# Side-chain replacements in a minibinder against a protein tyrosine phosphatase

The target was a protein tyrosine phosphatase.

Target sequence: MKKILVVCMGNICRSPTGEAVLRKKAQLMDINVTVDSAGTIGFHQGNPPDSRSKSAGEKRGYSFKGITSRKVVDKDFEEFDLILAADKANLDDLMRQCPAHLQYKLALFLSFGESQYQEIPDPYYGEGNGFELVLDLIEESSDAILNSI

Starting minibinder: QLTDREQFMRFFRRRLPPSVTDEAIARIYLRANASGDPRTFSDLLEAAGEIIVREHPELRDRFARLLP

A model of the two together, with the target as the first chain:
Amino acid sequence: MKKILVVCMGNICRSPTGEAVLRKKAQLMDINVTVDSAGTIGFHQGNPPDSRSKSAGEKRGYSFKGITSRKVVDKDFEEFDLILAADKANLDDLMRQCPAHLQYKLALFLSFGESQYQEIPDPYYGEGNGFELVLDLIEESSDAILNSI
Amino acid sequence: QLTDREQFMRFFRRRLPPSVTDEAIARIYLRANASGDPRTFSDLLEAAGEIIVREHPELRDRFARLLP
Repeated sequence: MKKILVVCMGNICRSPTGEAVLRKKAQLMDINVTVDSAGTIGFHQGNPPDSRSKSAGEKRGYSFKGITSRKVVDKDFEEFDLILAADKANLDDLMRQCPAHLQYKLALFLSFGESQYQEIPDPYYGEGNGFELVLDLIEESSDAILNSI
Repeated sequence: QLTDREQFMRFFRRRLPPSVTDEAIARIYLRANASGDPRTFSDLLEAAGEIIVREHPELRDRFARLLP
């Protein structure tokens, strides 16, 4: 069974959405994976996903049940087979923390898709339509990610 | 490109009120770097945020917007 970790900064907007979408699509495709999410900071530790992100995802049929914020820990690089960063800053943080021999597990979430975007934009400071863009990007790349494993 | 210090100064200058001087932000950088042995840029930001919340509770609402 493959284990996938999705990572953004706070683990309240982008990475919970990535977790929810990958989990739902894997179930629909009958693909046996474990999906989790984490942040590069622990500031939001224990908090649920951002209500705006959650609302947007739930309207499309995704479940955020059981998702709470946590910081990436060193053991994650051993436990997960694929670790997907939302943006280049997240990837840089992971590269600094990840042992060299495990760095092959790290990739940008959007590197699997055909979108012109390389990074998932951070919707935290924006208005409502930023959450829809994040979902569109995550959905497209999630199909590609699940077809590649 | 930018060093960790330069990125840190840029990050907080854009997010803190003008009354927080560059000198004050630079002192927070030094303290964040000294605390907890940060391994990543996000570690630095998180340590700085904890210092700000602890010592400047009047900025707490703005601080909730500092670390998404």

All structures and outcomes here were computed rather than measured, by predicting each complex and assessing its interface.

## Trial 1: R27->E + F63->L

The binder's R27, in helix 2, had no lasting target contact, while F63, in helix 4, lay against the target's F43. Replacing both left the ranking about level, so the start remained the working design.

E27 made no stable contact either. L63 still met F43, and the binder's L67 gained contact with target M9. Position 63 apparently did not require an aromatic ring.

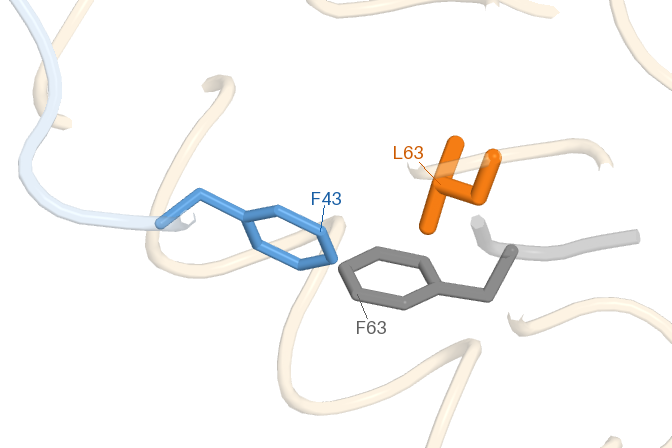
F63->L beside target F43, with the old side chain gray, the new one orange and target residues blue. These views use one predicted model apiece and draw its polar contacts as dashes; the text goes by what most predictions agree on, which may be fewer bonds.

## Trial 2: R65->M + P68->V

In helix 4, the binder's R65 made a backbone hydrogen bond to target Y125. The terminal P68 bonded backbone to backbone with target G10 and touched D122, Y124 and Y125. Predicted affinity was essentially unchanged, and the pair was not kept.

M65 rested on target Y124, while V68 retained the G10 bond and met target I12 and C13. That bond needs no particular side chain, which may explain its survival.

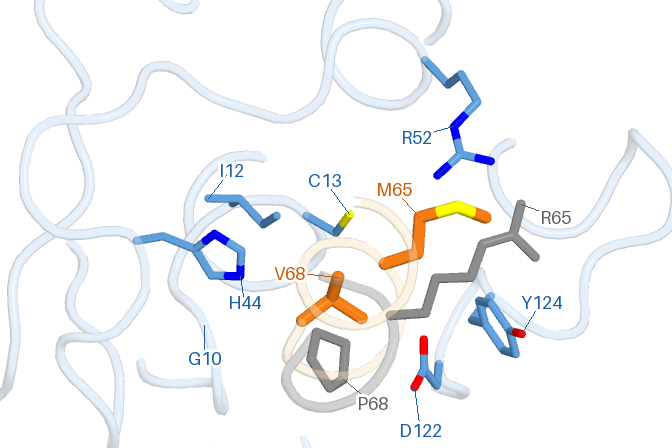
R65->M + P68->V, with target residues including G10, I12, C13 and Y124.

## Trial 3: L45->H

L45, in the binder's helix 3, only grazed target M9. With histidine there, computed binding went down sharply, and leucine stayed.

The variant could not be placed reliably on the target. A polar ring may have disturbed hydrophobic packing near M9 or within the binder.

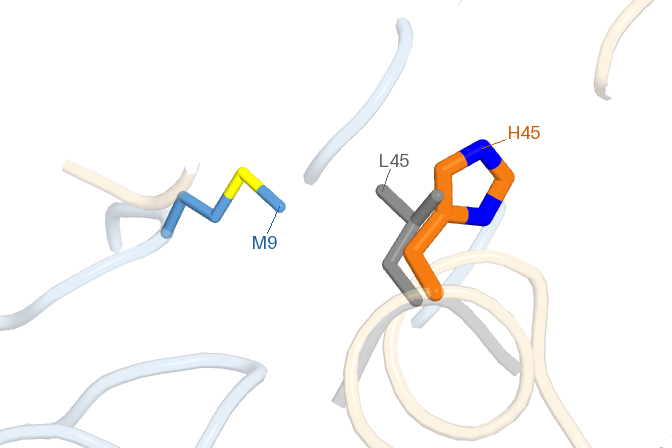
L45->H next to target M9.

## Trial 4: D43->L

The binder's D43, also in helix 3, formed a salt bridge with target K71. The leucine variant ranked far worse and was dropped.

No dependable binding arrangement emerged. Leucine cannot pair with lysine's positive charge, so losing the bridge is a plausible cause.

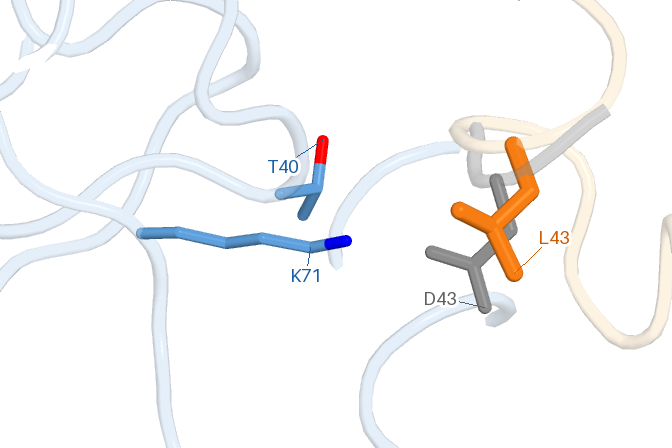
D43->L with target T40 and K71.

## Trial 5: R65->H

This replacement changed only R65, the binder residue with a backbone hydrogen bond to target Y125. The modelled interface deteriorated greatly, so arginine remained.

The binder's position became uncertain. Methionine had been tolerated here alongside P68->V, suggesting that histidine's shape mattered more than the lost charge.

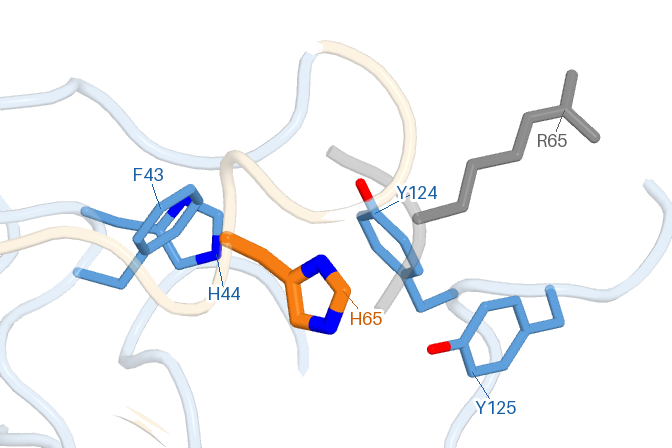
R65->H laid onto the earlier design's pose, near target F43, H44, Y124 and Y125.

## Trial 6: F41->V + L66->F

The binder's F41, in helix 3, made a backbone hydrogen bond to target D93, and L66, in helix 4, brushed target Y125. Predicted affinity was lower, and neither replacement was retained.

The prediction gave no trustworthy placement, and the effects of shrinking one side chain and enlarging the other could not be separated.

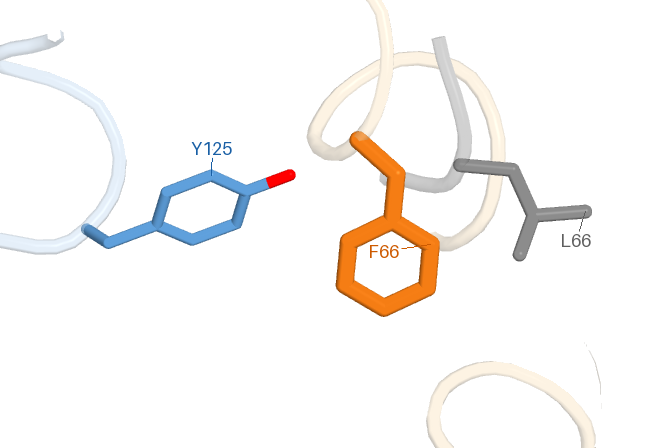
L66->F beside target Y125.

## Trial 7: E46->Y

From helix 3, the binder's E46 touched target I41 and G42, hydrogen-bonded to the G42 and F43 backbone, and formed a salt bridge with K71. Tyrosine sent computed binding steeply down and was discarded.

The resulting complex was too uncertain to read. A bulky neutral ring probably could not replace a carboxylate serving both the backbone and the lysine.

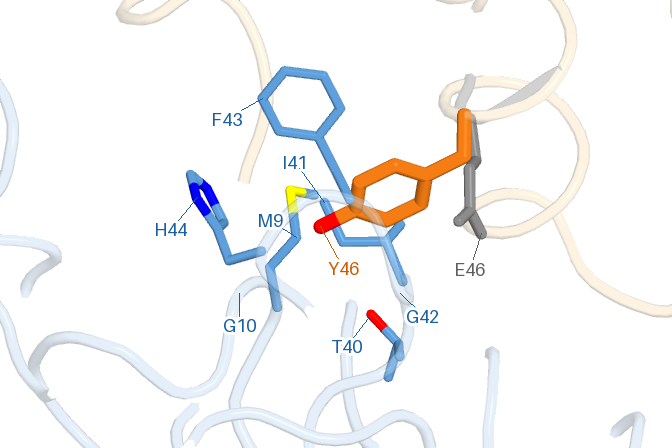
E46->Y laid onto the earlier design's pose, with target residues including I41, G42 and F43.

## Trial 8: R15->M + R39->I

The binder's R15, in helix 1, skimmed target Y125. Its loop residue R39 formed a salt bridge with target D74 and touched Q97. Together the replacements ranked far worse, leaving the working design unchanged.

The variant found no convincing orientation. Losing the D74 bridge is a likely contributor, although neither replacement was tested alone.

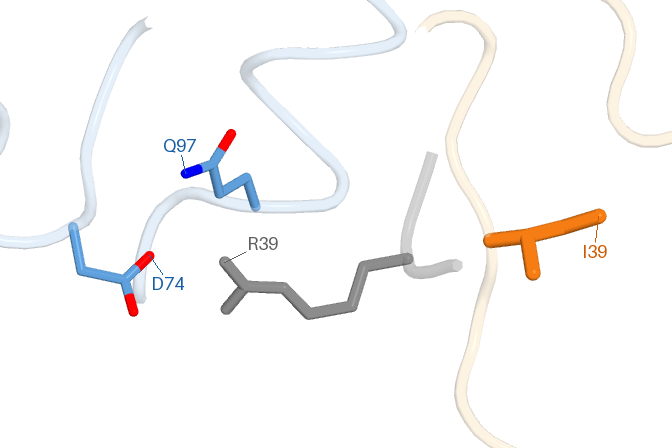
R39->I superimposed on the earlier design's pose, near target D74 and Q97.

## Trial 9: L66->V

The binder's L66 had only a glancing contact with target Y125. With valine, the modelled interface improved, and this variant became the working design.

V66 touched Y125 just as lightly. Elsewhere, binder E50 gained contact with target F43, and binder P68 lost contact with target Y124. The local contacts do not explain the gain, though the smaller side chain may have let helix 4 settle differently.

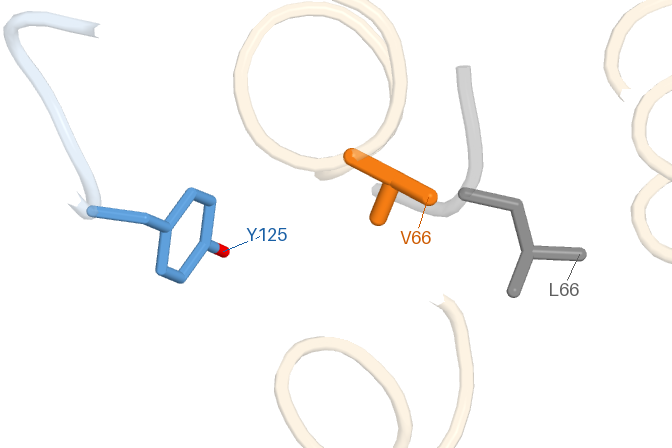
L66->V beside target Y125.

## Trial 10: P68->Q

The binder's P68 now bonded to the backbone of target G10 and leaned on D122. Computed binding went down with glutamine, so proline stayed.

Q68 kept the G10 bond and met target I12, C13 and Y124. Its D122 contact disappeared, as did binder E50's contact with target F43, and those losses may have outweighed the additions.

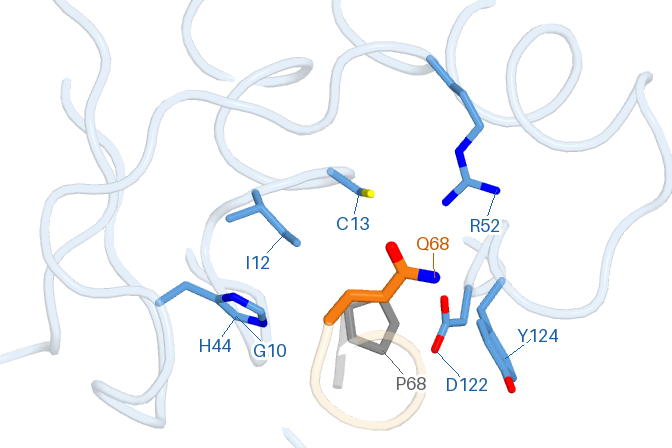
P68->Q among target residues including G10, I12, C13, D122 and Y124.

## Trial 11: F63->I

The binder's F63 rested against target F43. Isoleucine ranked better and joined V66 in the working design.

I63 preserved that contact. Binder D4 gained a salt bridge with target R96, while binder F11 lost contact with target M9. Since leucine had made little difference alongside R27->E, isoleucine's branching near the backbone may have mattered more than its size.

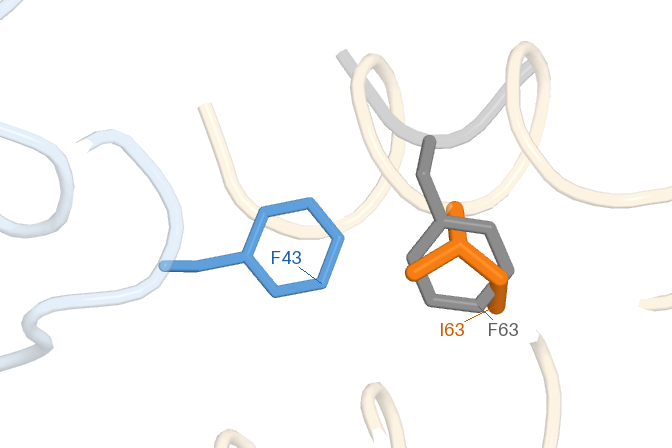
F63->I at target F43, with the old binder laid onto the new pose.

## Trial 12: I63->L + R65->K

Binder I63 touched target F43, while binder R65 lay against target Y124 and made a backbone hydrogen bond to Y125. Predicted affinity was much lower after these replacements, and both were rejected.

L63 and K65 kept those contacts. However, binder E46 lost its bond to the target's F43 backbone, and binder P68 lost target D122. Even conservative changes can apparently shift other contacts, though neither can be blamed individually.

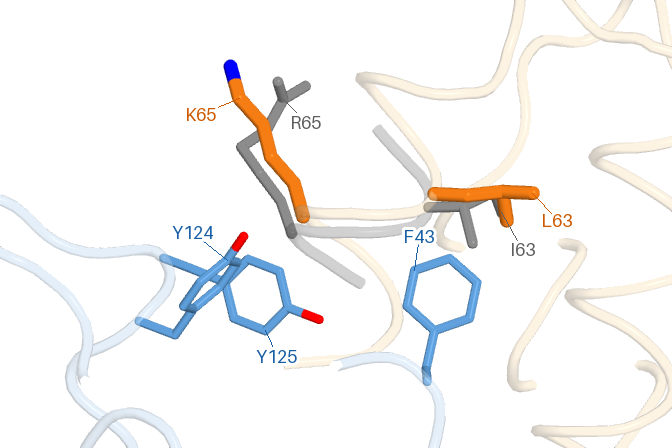
I63->L + R65->K with target F43, Y124 and Y125.

## Trial 13: Q7->R + P68->Q

The binder's Q7, in helix 1, had no persistent target contact. P68 bonded to target G10 and touched D122 and Y124. The modelled interface improved greatly, and both replacements entered the working design.

R7 formed a salt bridge with target D92, despite lying near the positive R96. Q68 kept the G10 bond and met target I12 and Y124. Binder L45 also settled against target M9, and binder A64 gained a backbone hydrogen bond to target H44. Because P68->Q alone had ranked worse, R7 is the likelier driver, although that comparison predated I63.

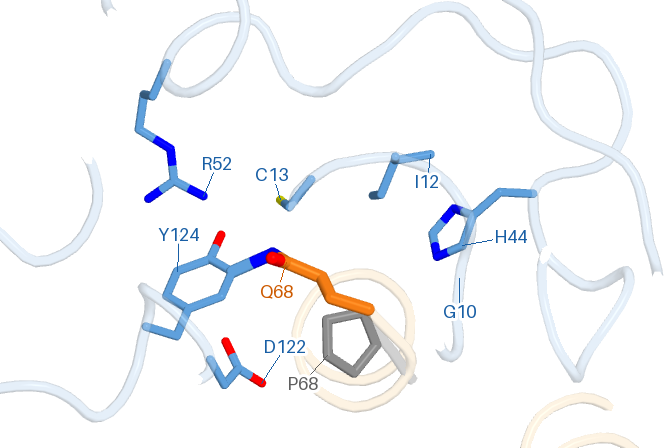
P68->Q with target residues including G10, I12, H44 and Y124.

## Trial 14: R39->P

In its loop, the binder's R39 still paired with target D74. Proline brought a large drop in computed binding and was not adopted.

P39 merely grazed target R96, and binder E46 lost its salt bridge with target K71. As in trial 8, removing the positive charge probably hurt, and proline may also have distorted the loop.

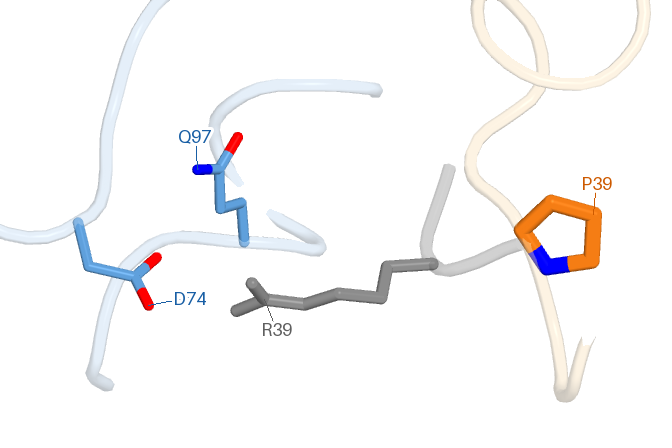
R39->P near target D74 and Q97.

## Trial 15: T40->R + A64->F

The binder's loop residue T40 touched target D93, and A64, in helix 4, made a backbone hydrogen bond to target H44. This variant ranked worse and was set aside.

R40 reached the target's T40, D93 and Q97, adding hydrogen bonds but approaching the positive K71. F64 lay against target F43 and H44 without the backbone bond. Either charge repulsion or that lost bond could have outweighed the added packing.

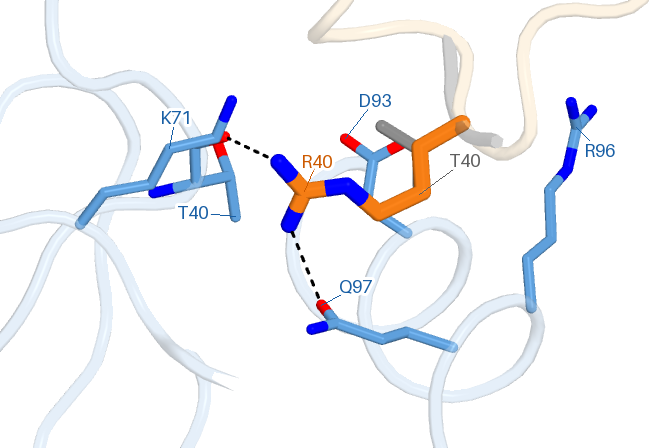
Binder T40->R with the target's T40, K71, D93, R96 and Q97.

## Trial 16: D43->E

This replacement lengthened the binder's D43, salt-bridged to target K71, while preserving its charge. The modelled interface deteriorated, so aspartate was retained.

E43 kept the bridge and also rested against K71, but binder D4, R7 and R39 lost their bridges to target R96, D92 and D74. The extra length may have nudged the binder out of alignment.

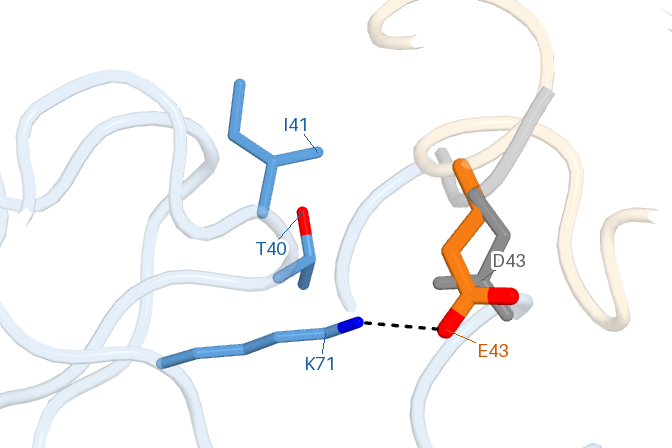
D43->E with target T40, I41 and K71.

## The final design

The best design came from trial 13. It carried Q7->R + F63->I + L66->V + P68->Q and ranked far better than the start, with a confidently predicted interface.

Final sequence: QLTDRERFMRFFRRRLPPSVTDEAIARIYLRANASGDPRTFSDLLEAAGEIIVREHPELRDRIARVLQ

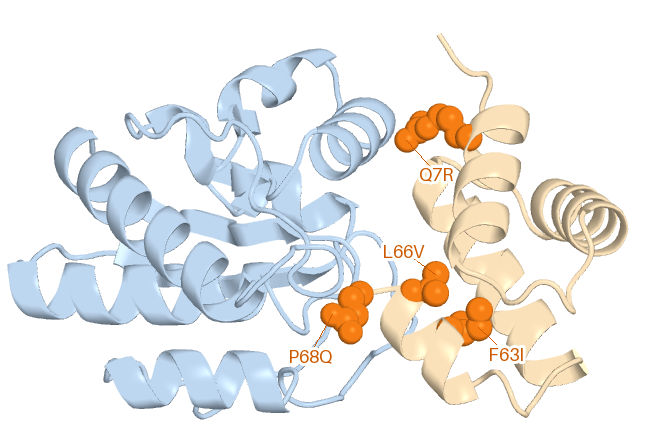
The final complex, with the target pale blue, the binder pale orange and side chains that differ from the start as orange spheres.

## What this target wants from a binder

The predictions favor well-placed complementary charges: binder D43 and E46 facing target K71, arginines at 7 and 39 facing target D92 and D74, and D4 facing target R96. Helix 3 also supplies hydrogen bonds, from F41 and S42 to target D93 and from E46 to the target's G42 and F43 backbone.

They also favor hydrophobic side chains, with binder F11, L45 and L67 against target M9, I63 and L67 against target F43, and a compact valine at 66. Backbone bonds link binder A64 and Q68 to target H44 and G10, although glutamine was favored only in combination with R7 and I63.

The predictions argue against removing the charges at binder positions 39, 43 and 46, lengthening D43, or placing histidine at 45 or 65. Extra local contacts were no guarantee of higher predicted affinity, especially when interactions elsewhere were lost.